# Nanobody variants against a DUF1834 family protein

The surface this nanobody covers is formed mainly by two helices and an adjoining loop of its target, a DUF1834 family protein from Hyphomicrobiales. It mixes nonpolar side chains with exposed backbone.

Target sequence: MSHNIIISDELFSRLQARAVPLVDTIESVITRILDGDTGDKIDSTPEGYRLFDPASPPNLGHTSVLSATVDGQLLKSADTFWNSIIVAMIRVLAARGMSAKDIDATLPSNSAVGQKSGNGYKFIKEAGVSIQGLDANNAWRTIFLLSTVANISVDVKFKWQNKEGAQMPGVIGAFIIPPEQRKVA

Starting nanobody: EVQLVESGGGLVQAGGSLRLSCAASGFTFSLFGMGWYRQAPGKQRVVVASIVAPGYIRYSNSVKGRFTISRDNAKNTVYLQMNSLKPEDTAVYYCAKRSIKNLFSGAENADYWGQGTQVTVSS

Predicted complex (target, then binder):
């Protein structure tokens, strides 16, 4: 059963700004926001999560991020999205002194040096690069690769929506990549 | 500036082995892919092997099972162990710095090459 609603142009623009182009619908954005609403600035790291192998992830379609720590720093509750983890990692690279050109060259999907608008690009001022939003599966592939090559720790808790098509509806999962566990191949 | 210096080439009999090394400088080595390319006389330069990290290694079909690429990020060095060499492996071998941009779409583009090292396999 579905419903139709009428929303203002302003609200639609705000919802659209959070969408991953060609991946999200407005419904998926709203669902992700509602699934992430756990209260203001409270640590939302749930107990009773299932730990997954970061190198062999499950299908992350229809998931939302519950909490994330990047390089030892907990992300704000407003930034609990798969793509926000990538943004945080890029900021770590910039803080380490990497140039925009070199950061752009380490991103395995669509990115550009400098400000780029349209088609789902977001400019990361601190790094001087723009990145295009990714679906959850490609976002995790990017996060894992960056964690590996740049030695950036990541702790993310996420949940499958209770929705047909989700691999494990309602299950809370985790990826935990501790610091300084990387070995040179 | 980026510098890539290959070594370890030479003359070897068919069935033999060589290990190529490439010393890299001028960039944050661990953050970029590395690769080996080769160019036989009169032919285009083609990818032989590439590496980003342990789970991100690729080989051309002609060298799978015979060649092994590896890297040592502490020494800023990439290696190509070449076993069971054949006359058709004769080429100039180039070390390459590779961006990992578009890695997930299978891109094998190199940004910089070294001067190359000659490998000659006699029959």
């Amino acid at each position: 059963m579905s419903h139709n609603i009428i929303i203002s142009d302003e609200l639609f623009s705000r919802l659209q700004a959070r969408a991953v182009p060609l991946v999200d619908t407005i419904e998926s954005v709203i669902t992700r926001i509602l699934d992430g609403d756990t209260g203001d600035k409270i640590d939302s790291t749930p107990e009773g999560y299932r730990l997954f192998d970061p190198a062999s992830p499950p299908n992350l379609g229809h998931t939302s991020v519950l909490s994330a720590t990047v390089d030892g720093q907990l992300l704000k509750s407003a930034d609990t999205f798969w793509n926000s983890i990538i943004v945080a990692m890029i900021r770590v690279l910039a803080a380490r002194g990497m140039s925009a050109k070199d950061i752009d060259a380490t991103l395995p999907s669509n990115s550009a040096v400098g400000q780029k608008s349209g088609n789902g690009y977001k400019f990361i001022k601190e790094a001087g690069v723009s990145i295009q939003g990714l679906d959850a599966n490609n976002a995790w592939r990017t996060i894992f690769l960056l964690s590996t090559v740049a030695n950036i720790s990541v702790d993310v808790k996420f949940k499958w929506q209770n929705k047909e098509g989700a691999q494990m509806p309602g299950v809370i999962g985790a990826f935990i990549i501790p610091p300084e566990q990387r070995k040179v191949a | 500036e980026v510098q890539l210096v290959e070594s370890g080439g030479g003359l070897v009999q068919a069935g033999g082995s060589l290990r190529l090394s490439c010393a890299a400088s001028g960039f944050t080595f661990s953050l970029f892919g590395m690769g080996w390319y080769r160019q036989a006389p009169g032919k285009q330069r083609v990818v032989v092997a590439s590496i980003v990290a342990p789970g991100y290694i690729r080989y051309s079909n002609s060298v799978k099972g015979r060649f092994t690429i590896s890297r040592d990020n502490a020494k800023n060095t990439v290696y190509l162990q070449m076993n069971s060499l054949k006359p058709e492996d004769t080429a100039v071998y180039y070390c390459a710095k590779r961006s990992i941009k578009n890695l997930f779409s299978g891109a094998e583009n190199a940004d910089y090459w070294g001067q190359g090292t000659q490998v000659t396999v006699s029959s």

Every structure and every effect on binding described here is computed, not measured. Each candidate adds one mutation to the parent sequence, the best design up to that point. Numbering runs sequentially along each chain and follows no antibody scheme.

## K101R

Judged against the parent sequence, K101R confers diminished predicted binding. In CDR3, K101 forms a salt bridge with target D104 and hydrogen bonds with target A105 and S111. Arginine keeps the charge, but the candidate cannot be placed reliably on the target. Its broader tip may fit poorly between these partners.

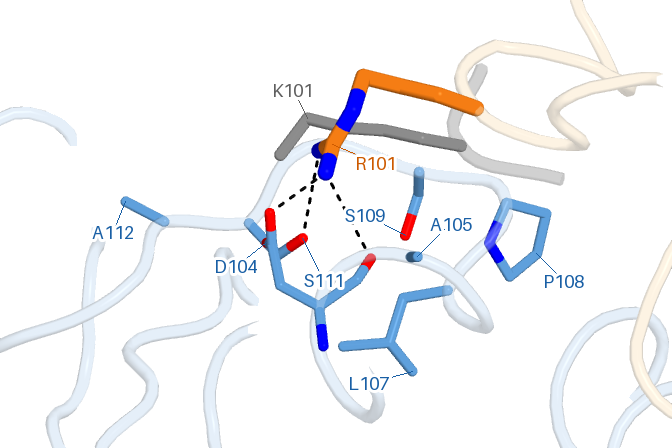
K101R, with the old side chain in gray, the new one in orange, and target residues including D104, A105 and S111 in blue. Dashes in these pictures mark polar contacts in a single prediction; the text follows the consensus of the predictions, so the two can differ.

## L103F

Taken alone, the L103F variant is predicted to bind more tightly than the parent sequence, and the mutation is carried forward. Either residue at this CDR3 position makes a backbone hydrogen bond with target P108. Nearby, binder I100 gains contact with target V149, while binder F104 loses target T142. The benefit may come indirectly, from how the loop settles.

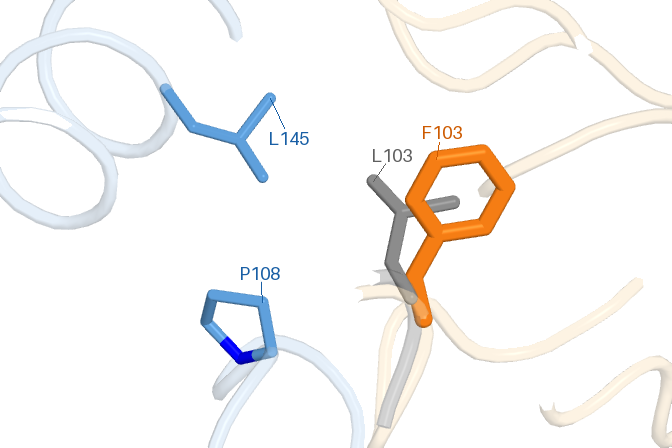
L103F beside target P108 and L145.

## I100V

In a word, the prediction for I100V is worse. Valine keeps this CDR3 residue's backbone bond to target A105 and its packing against T106 and P108, but no longer reaches V149. Binder N102 also loses its backbone bond to target L107. Being one carbon smaller, valine probably underfills the site.

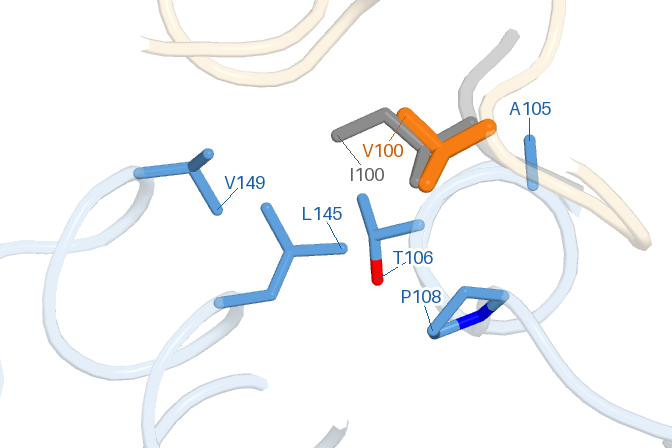
I100V among target A105, T106, P108 and V149.

## A53W

Against the parent sequence, A53W confers greatly diminished binding in the model. A53, in CDR2, only grazes target L145, T148 and V149, and with tryptophan no dependable binding arrangement emerges. The gap beside this helix is probably too narrow for an indole ring.

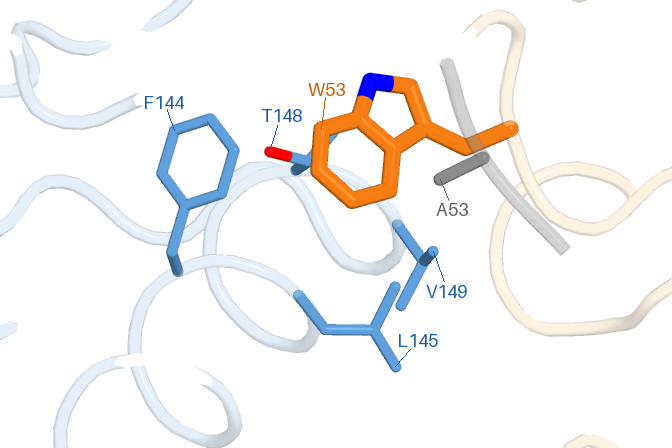
A53W facing target F144, L145, T148 and V149.

## Y56V

The Y56V variant is expected to bind far less tightly than the parent sequence. The CDR2 tyrosine lies against target F144 and L145, whereas valine reaches only L145. New contacts from binder A53 to target T148 and binder I100 to target L145 do not compensate. A broad ring may cover this helix face better than an aliphatic group.

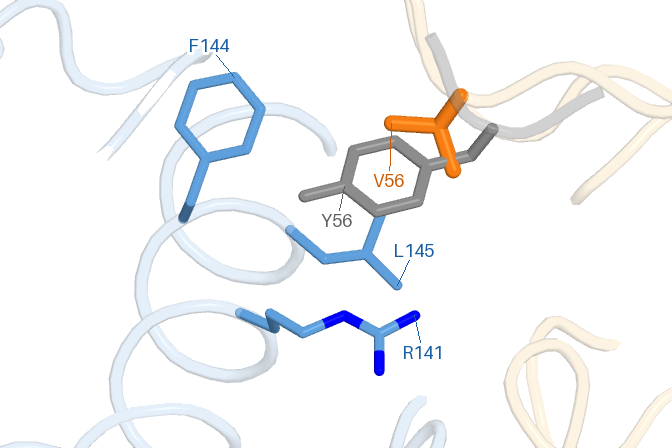
Y56V near target R141, F144 and L145.

## L31T

The computed verdict on L31T is worse. L31, in CDR1, rests on target M98 and A150, while threonine merely brushes target T106, V149 and A150. A shorter, more polar side chain appears to leave this hydrophobic patch poorly covered.

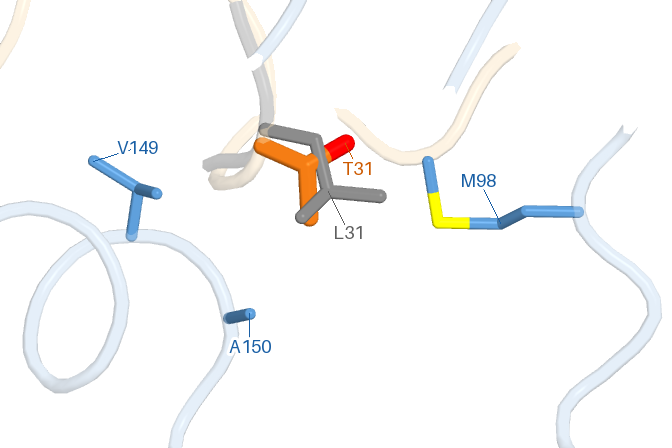
L31T beside target M98, V149 and A150.

## F104E

Compared with the parent sequence, F104E weakens predicted binding. In CDR3, F104 makes a backbone bond with target P108 and sets its ring against P108, R141 and L145. Glutamate retains only a glancing contact with R141, and binder N102 loses its bond to target L107. Although arginine is close, no salt bridge appears in exchange for the lost packing.

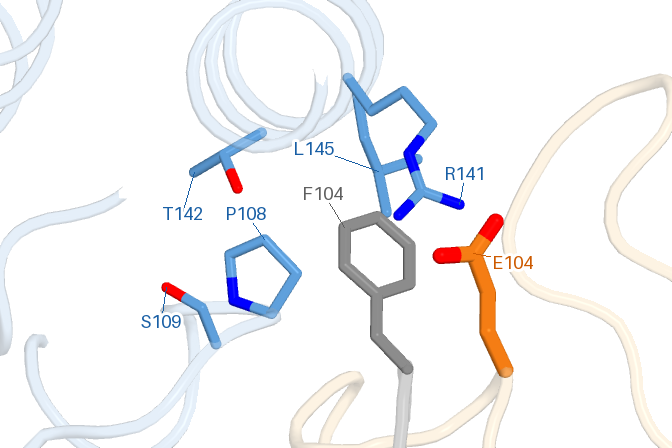
F104E among target P108, R141 and L145.

## F104L

On its own, F104L is modelled to bind less tightly than the parent sequence. Leucine still touches target P108 and R141, but loses L145 and the backbone bond to P108. Hydrogen bonds from binder S30 to target V149 and binder K101 to target A105 also disappear. Hydrophobicity alone seems insufficient here.

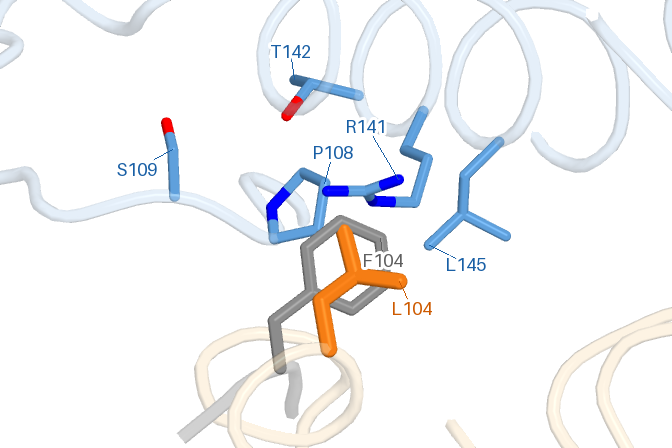
F104L with target P108, R141, T142 and L145.

## F104V

Summed up briefly, the prediction for F104V is much worse. Where phenylalanine spans target P108, R141 and L145, valine yields no trustworthy model of the complex. It is plausibly too short to bridge the target's loop and helix.

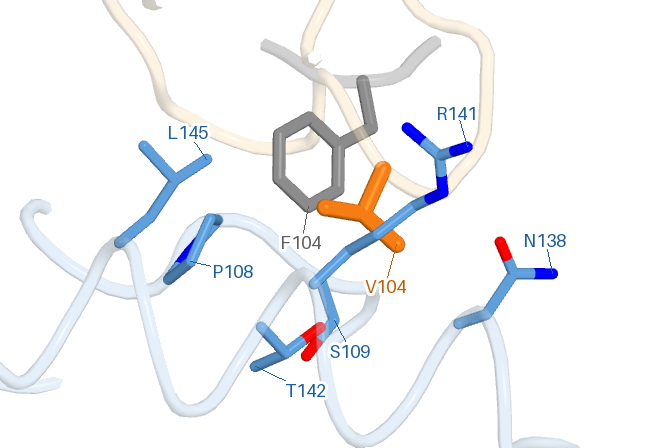
F104V near target P108, N138, R141 and L145.

## S30R

Judged against the parent sequence, S30R confers improved predicted binding. Serine at this CDR1 position hydrogen bonds to the backbone of target V149. Arginine keeps that bond, adds one to the backbone of target T148, and forms a salt bridge with target E180. Its length and charge likely recruit partners beyond serine's reach. The parent sequence becomes S30R+L103F.

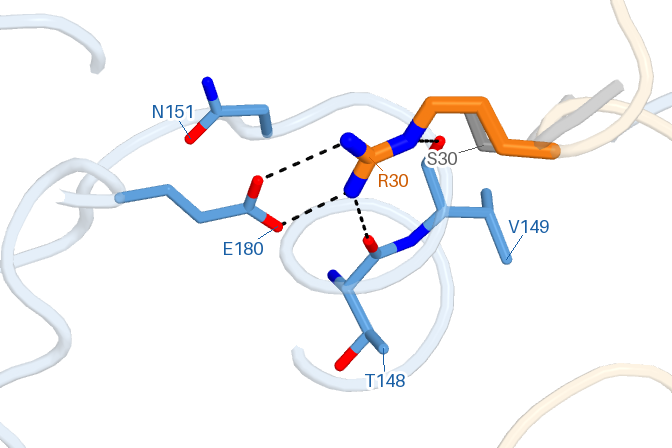
S30R with target T148, V149, N151 and E180.

## F104V on S30R+L103F

In this background, the F104V variant is predicted to bind far less tightly than the parent sequence. The ring's contacts with target P108, R141 and L145 vanish, and valine makes no lasting replacement. Binder N102 and F103 also lose backbone bonds to target L107 and P108, respectively, suggesting that the ring steadies its CDR3 neighbors.

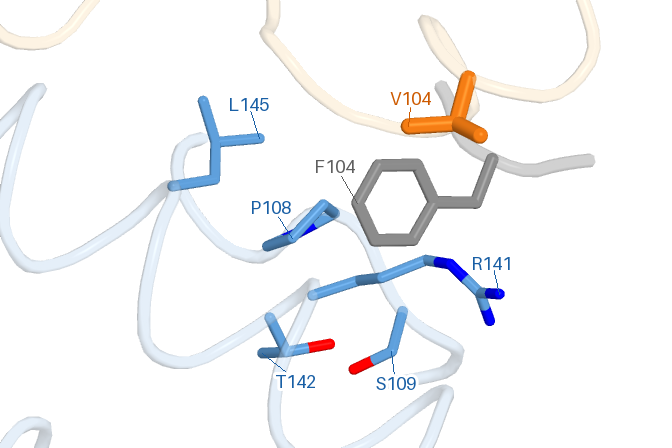
F104V beside target P108, R141, T142 and L145.

## A53W on S30R+L103F

The computed verdict on A53W here is much worse. Alanine's light contact with target L145, T148 and V149 again gives way to a complex too uncertain to interpret. Having R30 in the binder does not appear to offset the presumed crowding.

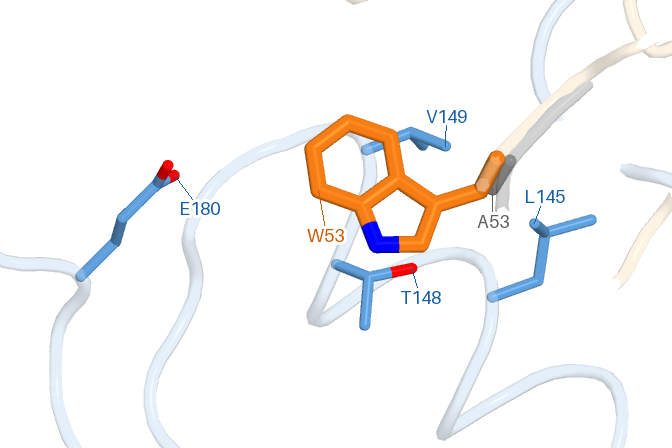
A53W near target L145, T148, V149 and E180.

## F103W

Relative to the parent sequence, F103W improves modelled binding. Tryptophan keeps the backbone bond to target P108, while binder Y56 loses contact with target F144 and binder N102 loses a backbone bond to target P108. These contacts do not explain the gain. The parent sequence is now S30R+L103W, named relative to the start.

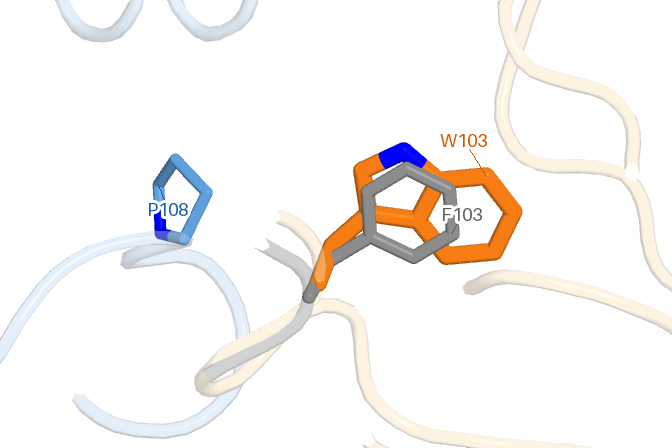
F103W next to target P108.

## I100F

Taken alone, I100F is expected to bind far less tightly than the parent sequence. Phenylalanine retains target A105, T106 and V149 but trades P108 for L145. Binder F104 loses target L145, and binder K101 stops packing against target A105, although the Y56 and N102 contacts lost with F103W return. The larger ring may intrude on space that F104 uses.

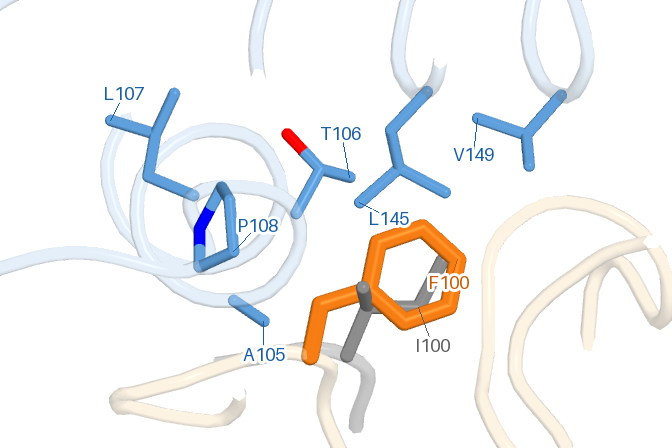
I100F among target T106, P108, L145 and V149.

## L31M

In a word, the prediction for L31M is neutral. Methionine preserves leucine's contacts with target M98, V149 and A150 and adds T106, without evident benefit. Either nonpolar side chain seems long enough for this patch, and the parent sequence keeps leucine.

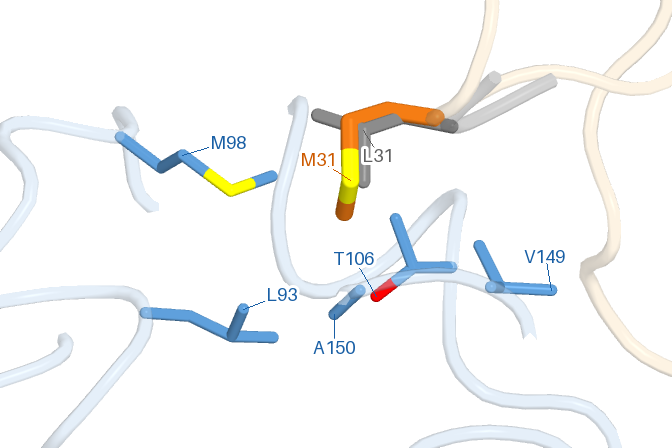
L31M with target M98, T106, V149 and A150.

## Y56L

Set against the parent sequence, Y56L sharply reduces predicted binding. Both residues touch target L145, and binder I100 even gains contact with it, so the contacts do not account for the drop. Together with Y56V, the result suggests that tyrosine's ring or hydroxyl matters beyond any contact with target F144, which this parent sequence already lacks.

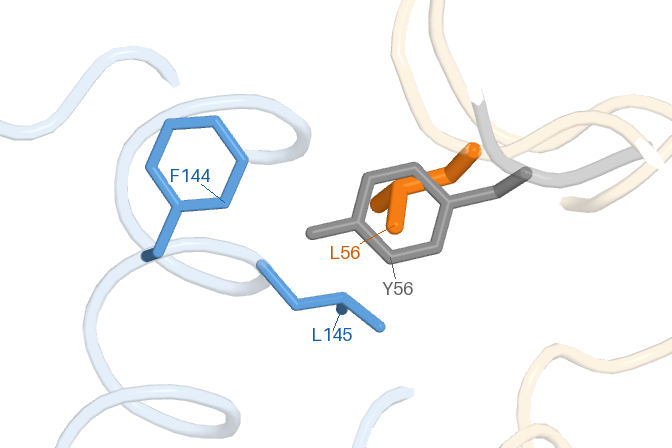
Y56L beside target F144 and L145.

## F104L on S30R+L103W

Here the F104L variant is computed to bind far less tightly than the parent sequence. Leucine holds on to target P108 and R141 but exchanges L145 for T142. Regained contacts from binder Y56 to target F144 and binder N102 to target P108 do not rescue it. In both backgrounds leucine misses target L145, a likely reason for its poorer showing.

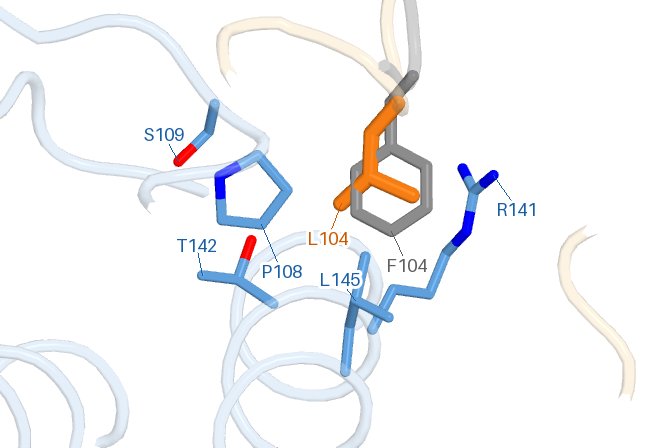
F104L among target P108, R141, T142 and L145.

## The resulting design

The best candidate is S30R+L103W. Its predicted binding is far better than that of the start, and its interface is modelled with confidence.

Final nanobody: EVQLVESGGGLVQAGGSLRLSCAASGFTFRLFGMGWYRQAPGKQRVVVASIVAPGYIRYSNSVKGRFTISRDNAKNTVYLQMNSLKPEDTAVYYCAKRSIKNWFSGAENADYWGQGTQVTVSS

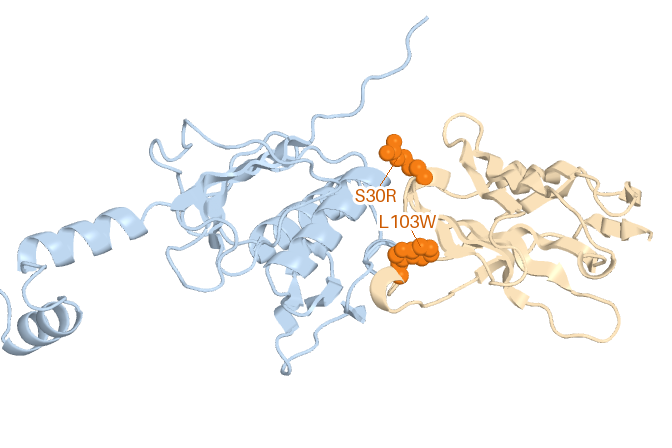
The whole complex, with the target in pale blue, the binder in pale orange and the side chains of S30R+L103W as orange spheres.

## What this target wants from a binder

The predictions favor a CDR3 whose residues 100 to 104 pair with the target backbone at A105, L107 and P108. Isoleucine suits binder position 100, lysine at 101 reaches target D104 and S111, and phenylalanine at 104 spans target P108, R141 and L145. A large aromatic is preferred at binder position 103, for reasons the contacts leave open.

In CDR1, they favor arginine at 30, facing target E180 and the backbone of T148 and V149, with leucine or methionine at 31 over target M98 and A150. In CDR2, they favor keeping the small alanine at 53 and the tyrosine at 56.

The binder changes they disfavor are tryptophan at 53, valine or leucine at 56, threonine at 31, a smaller or bulkier residue at 100, arginine at 101, and any tested replacement of the ring at 104.